# Side-chain replacements in an antibody Fv directed at 11050_t:CDS:1

The target is the Mucoromycota protein 11050_t:CDS:1, or possibly one domain of it: MEGLKAVTVTDRDGVILIKSVSNDVSQRVLEPALSTTFAVISDQASKLGLKKNKSIVSLFGIFQIVQFNHTPLITTLVADSDSNTGVLLDLGDELKEITDIISSALSDRQVI

The starting binder is an antibody Fv with a heavy and a light chain: VH: DVQLQESGPSLVKPSQTLSLTCSVTGDSIGTRTSSWIRKFPGNRLEYMGFVLADIISYYNPSLKSRISITRDTSKNQYYLDLNSVTTEDTATYYCANRPLYYWGQGTLVTVSA VL: DIVLTQSPATLSVTPGNSVSLSCRASQSISNKLHWYQQKSHESPRLLIKYASTLMSGIPSRFSGSGSGTDFTLSINSVETEDFGMYFCQQSYTFPLTFGGGTKLEIK

Predicted starting complex, target first:
Amino acid sequence: MEGLKAVTVTDRDGVILIKSVSNDVSQRVLEPALSTTFAVISDQASKLGLKKNKSIVSLFGIFQIVQFNHTPLITTLVADSDSNTGVLLDLGDELKEITDIISSALSDRQVI
Amino acid sequence: DVQLQESGPSLVKPSQTLSLTCSVTGDSIGTRTSSWIRKFPGNRLEYMGFVLADIISYYNPSLKSRISITRDTSKNQYYLDLNSVTTEDTATYYCANRPLYYWGQGTLVTVSA
Amino acid sequence: DIVLTQSPATLSVTPGNSVSLSCRASQSISNKLHWYQQKSHESPRLLIKYASTLMSGIPSRFSGSGSGTDFTLSINSVETEDFGMYFCQQSYTFPLTFGGGTKLEIK
């Protein structure tokens, strides 16, 4: 997918379950802080009286980060800043079916 | 509105590679899960696998390393390669997306000497 | 692998009557069961997702129920266009698996 640099699926502590990282992006996208920060922000956003936060888009100079609350998991997309955010949101929705299956397997057994 | 169409040979000899194309119209394959399924004689269905965004793939262990699913987003097509086929691979092959929301009509592939 | 057992294999019905099709899973799959219809020479069509959620464009005479291991597809007042094959599919764990199907035919 054009412009997409990394995909991770982690638990709320940042333990990686799935990763795909392109060679031209920093390994720092794998750091737990990316997921743990989302967990805190998403929890705070969920207190706004608008029900549970579903996703957060963070726009930076050269990257955008789109993260999804796929409870009990967190999906993180890292893409070029000029990537189509709507396409990234659609990818997150598609990934939810995959993460739902992974979370079911975890409750019955540990590894996929 | 979304349509999927399988194409490829209807007859393949044992030990050869079965290669099929799925052509998709009405939606981009870019962010969609691209799947293959087959139906054996006797109506047994088997989910073969998927690819998503060229970054995540899954193949049914029953097919081991014989299967490969690839895609060409510029043609809005994706492909099935199944290596080293036997007569037991005779089936109707379907492509589907999201991963099983929309299906093609299927194409019968017979593996016969 | 999760085995889905559909019964009966064939169900003969007079149009206007109601029917129920059964799908039983070899282990609990929560609500992660989906129902498809396939008529002759047509693509399979998703009718119901997650046990009971009717897909857009599917007539309201179709409904689904169940959770865990036992699931039912119900057709209230069968119409002639409903005859064909029906199969269930689970999305609880990989590999995704399908039931053996129920053929709905005119009595």

Nothing here comes from a binding experiment; every structure and outcome is computed. Numbering runs sequentially along each chain, rather than by an antibody convention, and residues labelled heavy or light belong to the binder.

The site is mainly helical. On the target, hydrophobic Val87, Leu91, Leu95, Ile98 and Ile101 lie among acidic Asp90, Glu94, Glu97 and Asp108, with Met1 in a nearby loop and Val7 and Ser20 on strands. At the start, heavy CDR-H1 meets the region from Val87 to Glu94, CDR-H2 spans helix and strands, and the light chain covers Glu97 to Asp108. Each variant is compared with the working design, the best found up to that point.

## Tryptophan in place of heavy Thr31

It is tryptophan in place of heavy Thr31 that is evaluated, and the result is predicted to be a far looser binder than the starting design. The threonine nestles against target Met1, Val87 and Leu91. With tryptophan, no reliable binding arrangement emerges, which suggests that the indole ring is too large for this space.

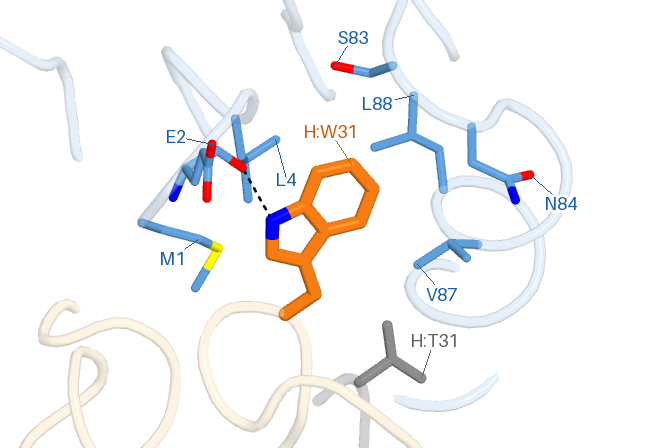
Tryptophan (orange) in place of heavy Thr31 (gray), with target residues (blue) including Met1, Leu4 and Val87. In every panel, a dashed line is a polar contact in that particular model; the text goes by what most predictions agree on, which may be fewer bonds.

## Leucine in place of heavy Ile55, phenylalanine in place of light Tyr92

It is through leucine in place of heavy Ile55 and phenylalanine in place of light Tyr92 that the binder is modified, and its predicted affinity falls. Leucine exchanges target Val7 for Leu4 and Ala6 and gains a backbone hydrogen bond to Ser20. Phenylalanine, lacking a hydroxyl, loses the hydrogen bond to target Asp108 and only grazes Asp100 and Ile101. The binder shifts, and light Lys32 releases target Ser104. Neither replacement can be blamed individually.

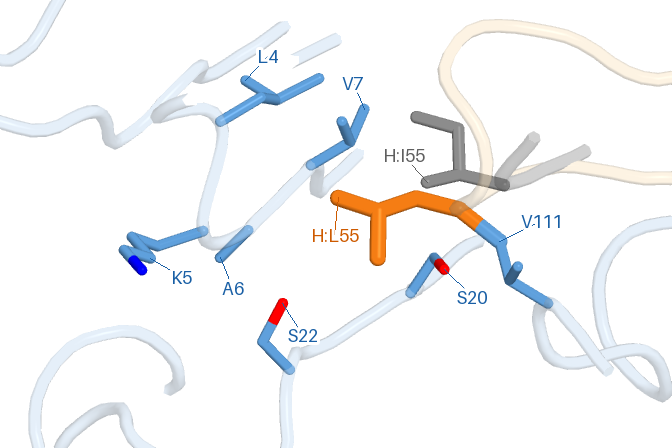
Leucine in place of heavy Ile55, with target Leu4, Ala6, Val7 and Ser20.

## Arginine in place of light Phe94

After arginine is put in place of light Phe94, the binder is predicted to bind far more loosely. The phenyl ring rests on target Ile101, whereas the variant cannot be placed with confidence. A charged guanidinium group is probably a poor cover for this hydrophobic spot, despite the acidic residues elsewhere on the helix.

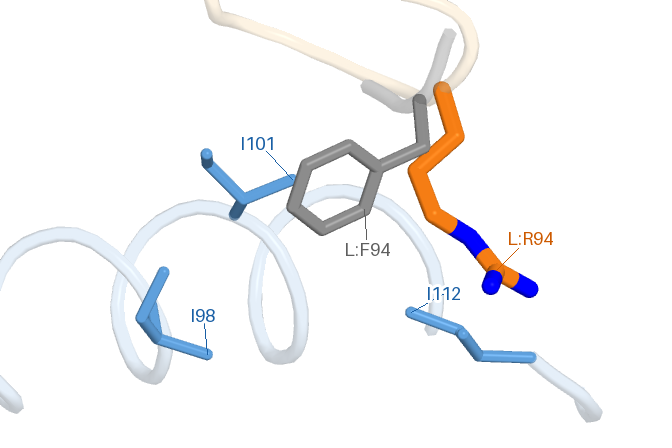
Arginine in place of light Phe94, laid onto the earlier design's pose, with target Ile98, Ile101 and Ile112.

## Glycine in place of heavy Ile55

With glycine in place of heavy Ile55, the binder is expected to bind much less avidly. Isoleucine lies against target Val7 and Ser20, and without it no dependable complex is modelled. Glycine removes the side chain and frees the backbone, and either effect could undermine the hold of CDR-H2 on the strands.

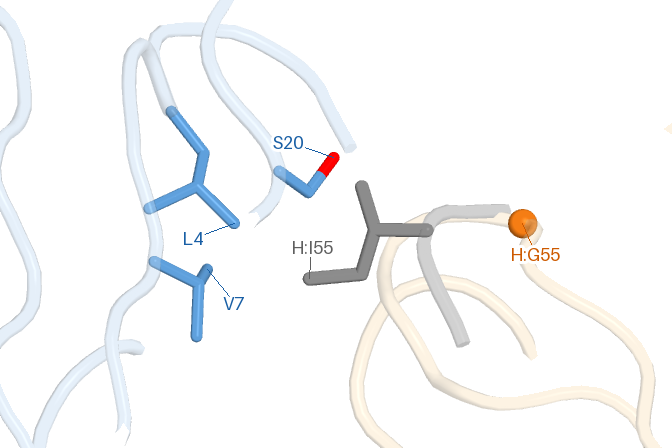
Glycine in place of heavy Ile55, laid onto the earlier design's pose, with target Leu4, Val7 and Ser20.

## Glutamine in place of heavy Arg98

Glutamine in place of heavy Arg98 gives a binder predicted to be about as tight as the working design. Both side chains merely brush target Glu94 and Glu97, so the positive charge seems to contribute little. New CDR-H2 contacts with target Met1, Leu4 and Ser20 bring no net gain, and arginine stays.

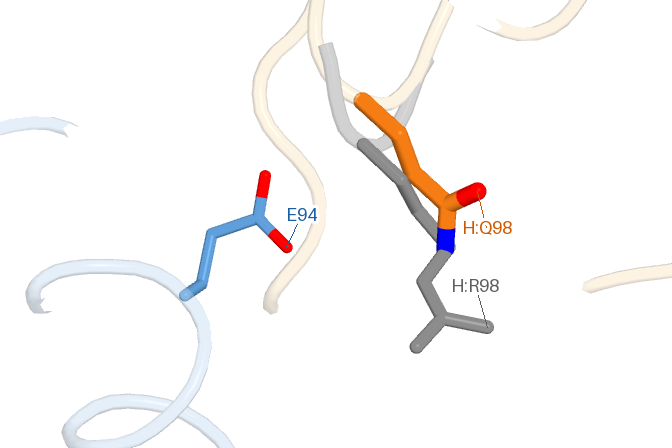
Glutamine in place of heavy Arg98, with target Glu94.

## Glutamate in place of heavy Gly30

The binder is modified with glutamate in place of heavy Gly30, and its predicted affinity rises. Glycine makes no lasting contact, and glutamate only skims target Met1 and Val87. Nearby, however, heavy Thr31 now meets target Asp90, and heavy Ala53 settles against target Met1 with a hydrogen bond between their backbones. The benefit may be indirect, arising from a less flexible loop. Glu30 enters the working design.

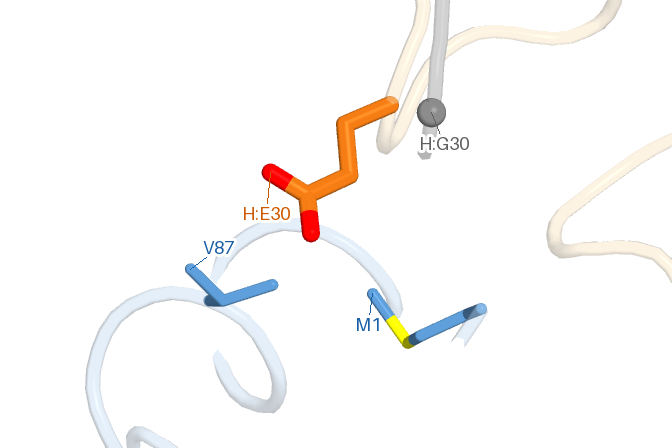
Glutamate in place of heavy Gly30, with target Met1 and Val87.

## Lysine in place of heavy Arg32, phenylalanine in place of heavy Pro99

After lysine is put in place of heavy Arg32 and phenylalanine in place of heavy Pro99, the binder is predicted to bind tighter. The salt bridge from position 32 moves from target Glu94 to Asp90. Phenylalanine lies against target Glu97 and Ile98, where proline has no steady contact, although heavy Ala53 loses its backbone bond to target Met1. Added burial is a plausible benefit, but the two contributions cannot be separated. Both replacements are carried forward.

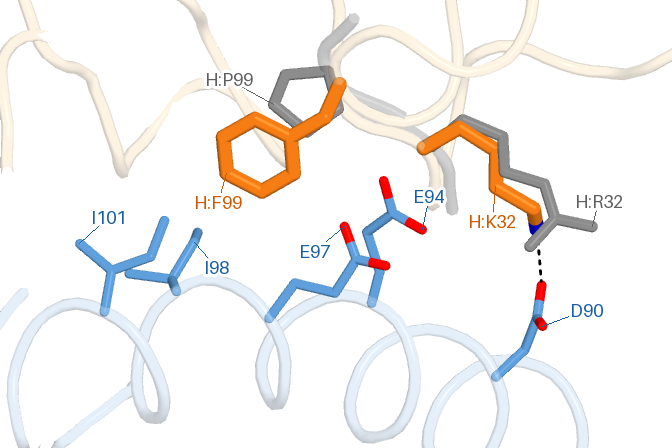
Lysine in place of heavy Arg32 and phenylalanine in place of heavy Pro99, with target Asp90, Glu94, Glu97 and Ile98.

## Lysine in place of heavy Thr31

With lysine in place of heavy Thr31, the binder is expected to bind far less avidly. The hydrogen bond to target Asp90 becomes a salt bridge, but both this residue and heavy Ala53 lose touch with target Leu91. Together with the tryptophan result, this suggests that a compact fit matters more here than complementary charge.

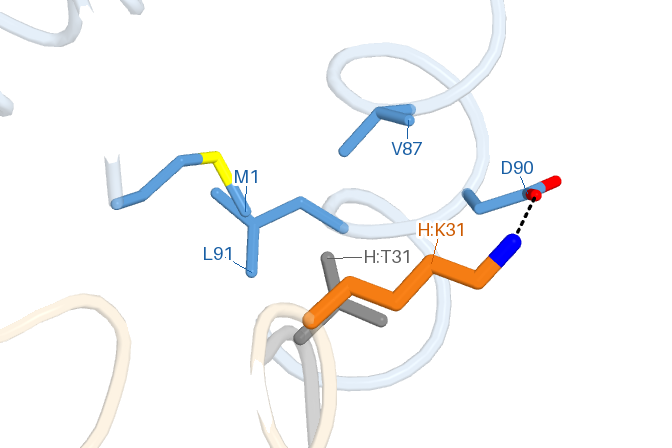
Lysine in place of heavy Thr31, with target Met1, Val87, Asp90 and Leu91.

## Leucine in place of heavy Ile56

It is leucine in place of heavy Ile56 that is evaluated, and the modelled binder is about as tight as the working design. Isoleucine presses on target Leu95, while its isomer only grazes Leu95 and Ile18. Elsewhere, light Tyr50 gains a hydrogen bond to target Glu97, heavy Thr31 reaches target Met1, and heavy Phe99 leaves target Ile98. These changes may offset one another, and isoleucine stays.

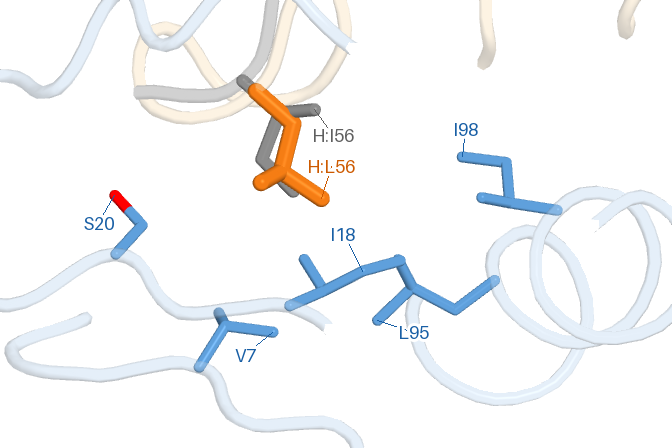
Leucine in place of heavy Ile56, with target Val7, Ile18, Leu95 and Ile98.

## Lysine in place of heavy Thr33

Lysine in place of heavy Thr33 modifies the binder, and its predicted affinity holds steady. Threonine hydrogen-bonds to target Glu94 through both backbone and side chain. Lysine keeps the backbone bond, forms salt bridges with target Glu94 and Glu97, and reaches Ile98. Meanwhile heavy Thr31 loses target Leu91 and heavy Phe99 loses target Ile98. These losses, and the cost of stripping water from charged groups, may cancel the gains. Lysine is not adopted.

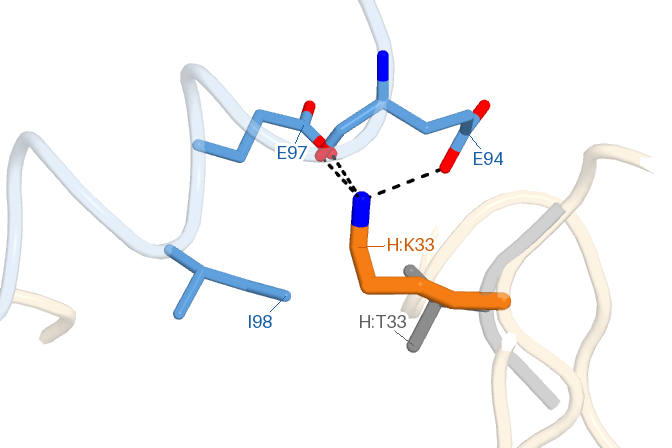
Lysine in place of heavy Thr33, with target Glu94, Glu97 and Ile98.

## Tyrosine in place of heavy Leu52

After tyrosine is put in place of heavy Leu52, the binder is predicted to bind much more loosely. Leucine fits against target Leu91, Glu94 and Leu95, at the heart of the site. The variant yields no trustworthy docked structure, probably because a longer, rigid ring with a polar tip cannot occupy the same space.

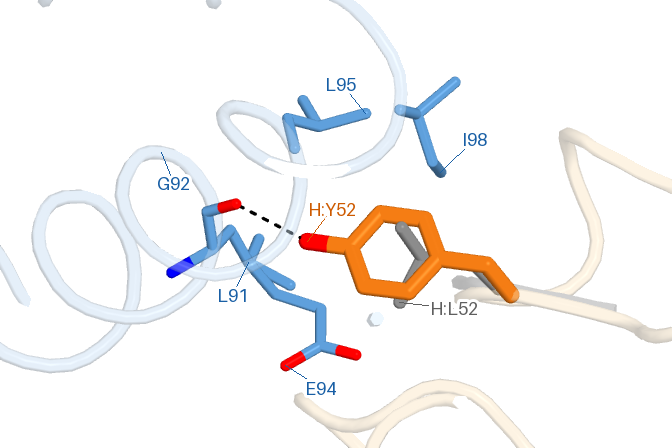
Tyrosine in place of heavy Leu52, with target Leu91, Glu94, Leu95 and Ile98.

## Lysine in place of heavy Thr31, tryptophan in place of light Tyr92

With lysine in place of heavy Thr31 and tryptophan in place of light Tyr92, the binder is expected to bind far less avidly. Lysine retains target Val87 but loses Asp90 and Leu91, and tryptophan retains target Ser104 but loses Asp108. Because this lysine alone already causes a large predicted loss, the variant says little about tryptophan.

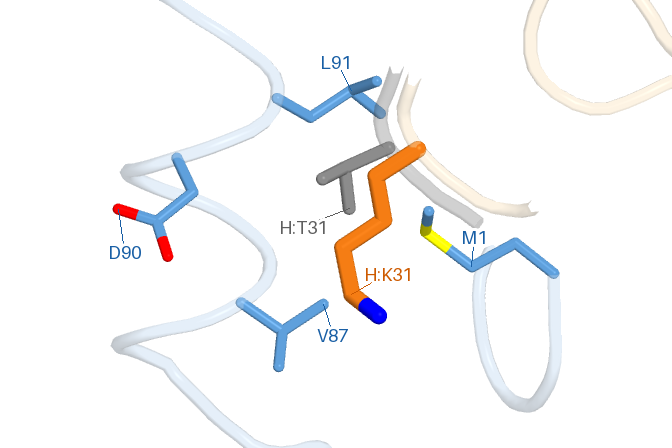
Lysine in place of heavy Thr31, with target Met1, Val87, Asp90 and Leu91.

## Lysine in place of light Tyr92

Lysine in place of light Tyr92 gives a binder predicted to be about as tight as the working design. Tyrosine touches target Ser104 and Asp108 and hydrogen-bonds to the latter. Lysine forms no salt bridge with Asp108 and instead hydrogen-bonds to Ser104, which light Lys32 releases. Neither the ring nor the Asp108 bond therefore appears essential, though tyrosine is retained.

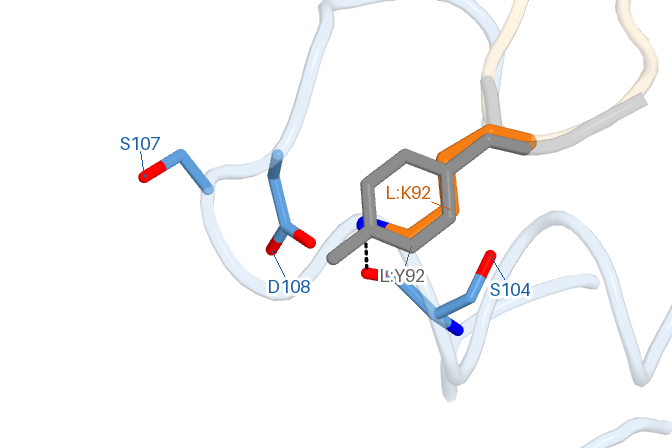
Lysine in place of light Tyr92, with target Ser104, Ser107 and Asp108.

## Isoleucine in place of heavy Thr33

It is through isoleucine in place of heavy Thr33 that the binder is modified, and its predicted affinity rises. The side-chain hydrogen bond to target Glu94 disappears, but the backbone bond remains, and isoleucine takes over contact with target Ile98 from heavy Phe99. Light Lys49 gains a salt bridge to target Glu97, and light Ser91 meets target Ile101. Isoleucine keeps threonine's branched shape and, unlike lysine, reaches Ile98 without bringing a charge, which may explain its advantage. It joins the working design.

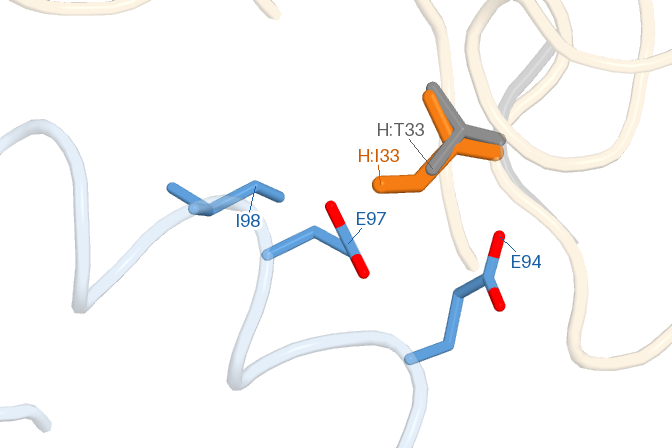
Isoleucine in place of heavy Thr33, with target Glu94, Glu97 and Ile98.

## Methionine in place of heavy Glu30

After methionine is put in place of heavy Glu30, the binder is predicted to bind as before. Like glutamate, it makes only glancing contact with target Met1 and Val87. The earlier gain at this position thus seems not to require a negative charge. Glutamate stays.

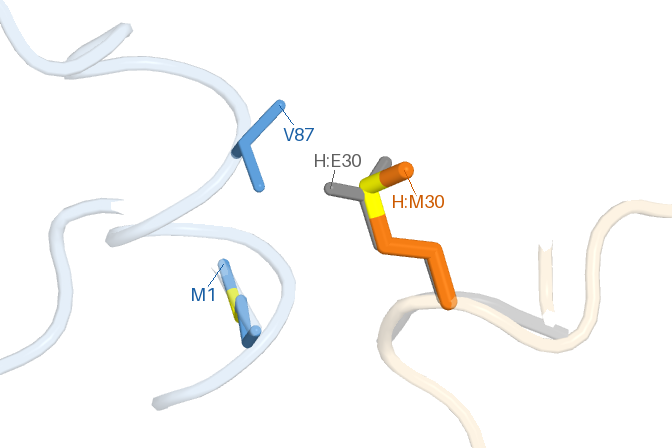
Methionine in place of heavy Glu30, with target Met1 and Val87.

## Serine in place of heavy Ile33

With serine in place of heavy Ile33, the binder is expected to bind far less avidly. Serine restores a side-chain hydrogen bond to target Glu94 but does not reach Ile98. Heavy Asp54 and Ile55 also lose their hydrogen bonds to target Met1 and Ser20, respectively. Across the residues tried at position 33, nonpolar bulk appears more valuable than an added polar bond.

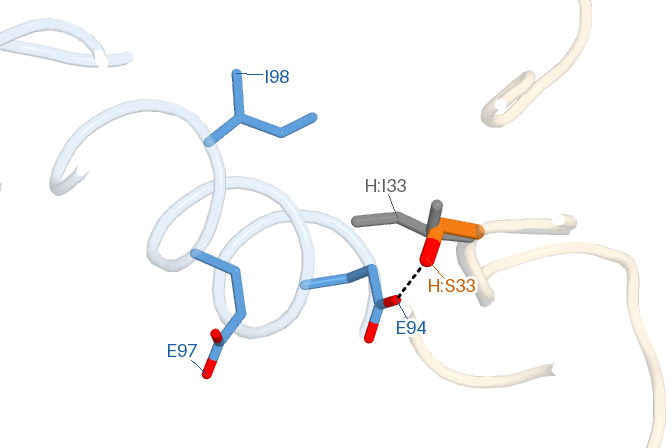
Serine in place of heavy Ile33, with target Glu94, Glu97 and Ile98.

## Aspartate in place of heavy Glu30

It is aspartate in place of heavy Glu30 that is evaluated, and the modelled binder is about as tight as the working design. The shorter acid again only skims target Met1 and Val87. Since glutamate, methionine and aspartate behave alike, what counts may simply be the absence of glycine. Glutamate is kept.

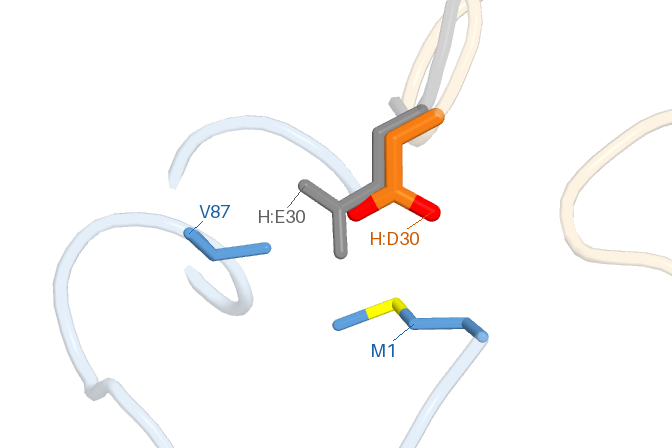
Aspartate in place of heavy Glu30, with target Met1 and Val87.

## Leucine in place of heavy Ser34 and of heavy Ile56

The binder is modified with leucine in place of both heavy Ser34 and heavy Ile56, and its predicted affinity falls. Position 34 has no steady target contact before or after, while position 56 trades target Val7 and Leu95 for Ile18. Neighbouring contacts rearrange, with heavy Thr31 leaving target Val87 and heavy Ile55 leaving target Ser20. Leu56 alone was neutral, so Leu34 may be disturbing the loop from within, but that comparison used an earlier working design and leaves the cause uncertain.

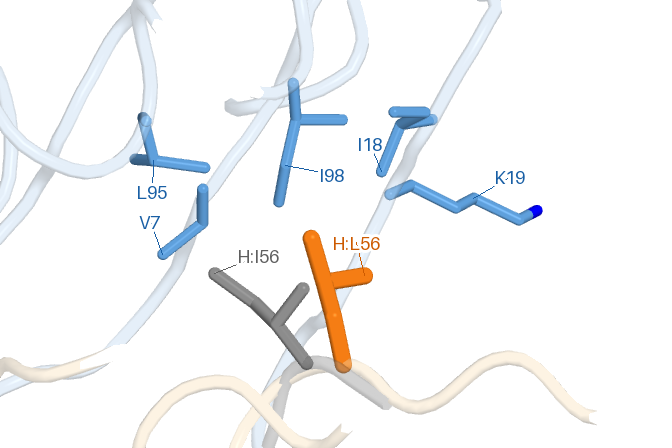
Leucine in place of heavy Ile56, with target Val7, Ile18, Leu95 and Ile98.

## The final design

The best design carries glutamate in place of Gly30, lysine in place of Arg32, isoleucine in place of Thr33 and phenylalanine in place of Pro99, all in the heavy chain. Its interface is modelled with confidence, and it is predicted to bind far more tightly than the starting Fv.

Its sequences are: VH: DVQLQESGPSLVKPSQTLSLTCSVTGDSIETKISSWIRKFPGNRLEYMGFVLADIISYYNPSLKSRISITRDTSKNQYYLDLNSVTTEDTATYYCANRFLYYWGQGTLVTVSA VL: DIVLTQSPATLSVTPGNSVSLSCRASQSISNKLHWYQQKSHESPRLLIKYASTLMSGIPSRFSGSGSGTDFTLSINSVETEDFGMYFCQQSYTFPLTFGGGTKLEIK

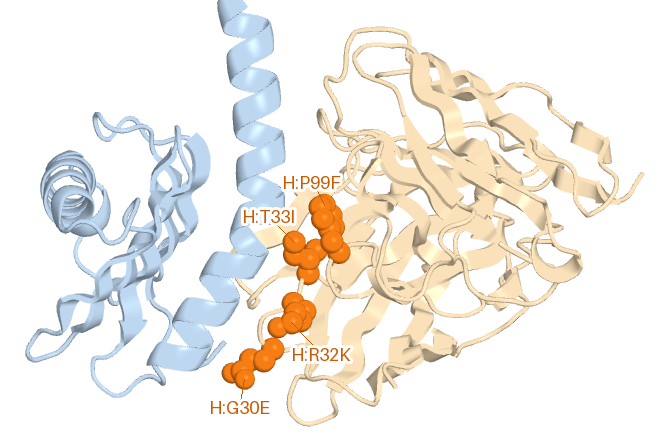
The whole final complex, with the target pale blue, the binder pale orange and the side chains that differ from the start as orange spheres.

## What the target wants from a binder

The predictions favor closely fitted, largely nonpolar side chains along the target's helical face. Heavy position 31 suits a compact threonine against target Val87, Asp90 and Leu91, and heavy position 52 a leucine against target Leu91 and Leu95. Heavy position 33 does best with isoleucine, which covers target Ile98 while its backbone bonds to Glu94. Heavy Ile55 holds the strands at target Val7 and Ser20, and light Phe94 covers target Ile101. Heavy Phe99, beside target Glu97 and Ile101, is favored together with heavy Lys32.

The margins appear more forgiving. Heavy position 30 accepts each of the tested alternatives to glycine, heavy position 98 tolerates glutamine, and light position 92 tolerates lysine.

The predictions disfavor large rings at heavy positions 31 and 52, very small residues at heavy positions 33 and 55, and positive charge at heavy position 31 or light position 94. Although the site is rich in acidic residues, they favor preserving its hydrophobic contacts over adding salt bridges.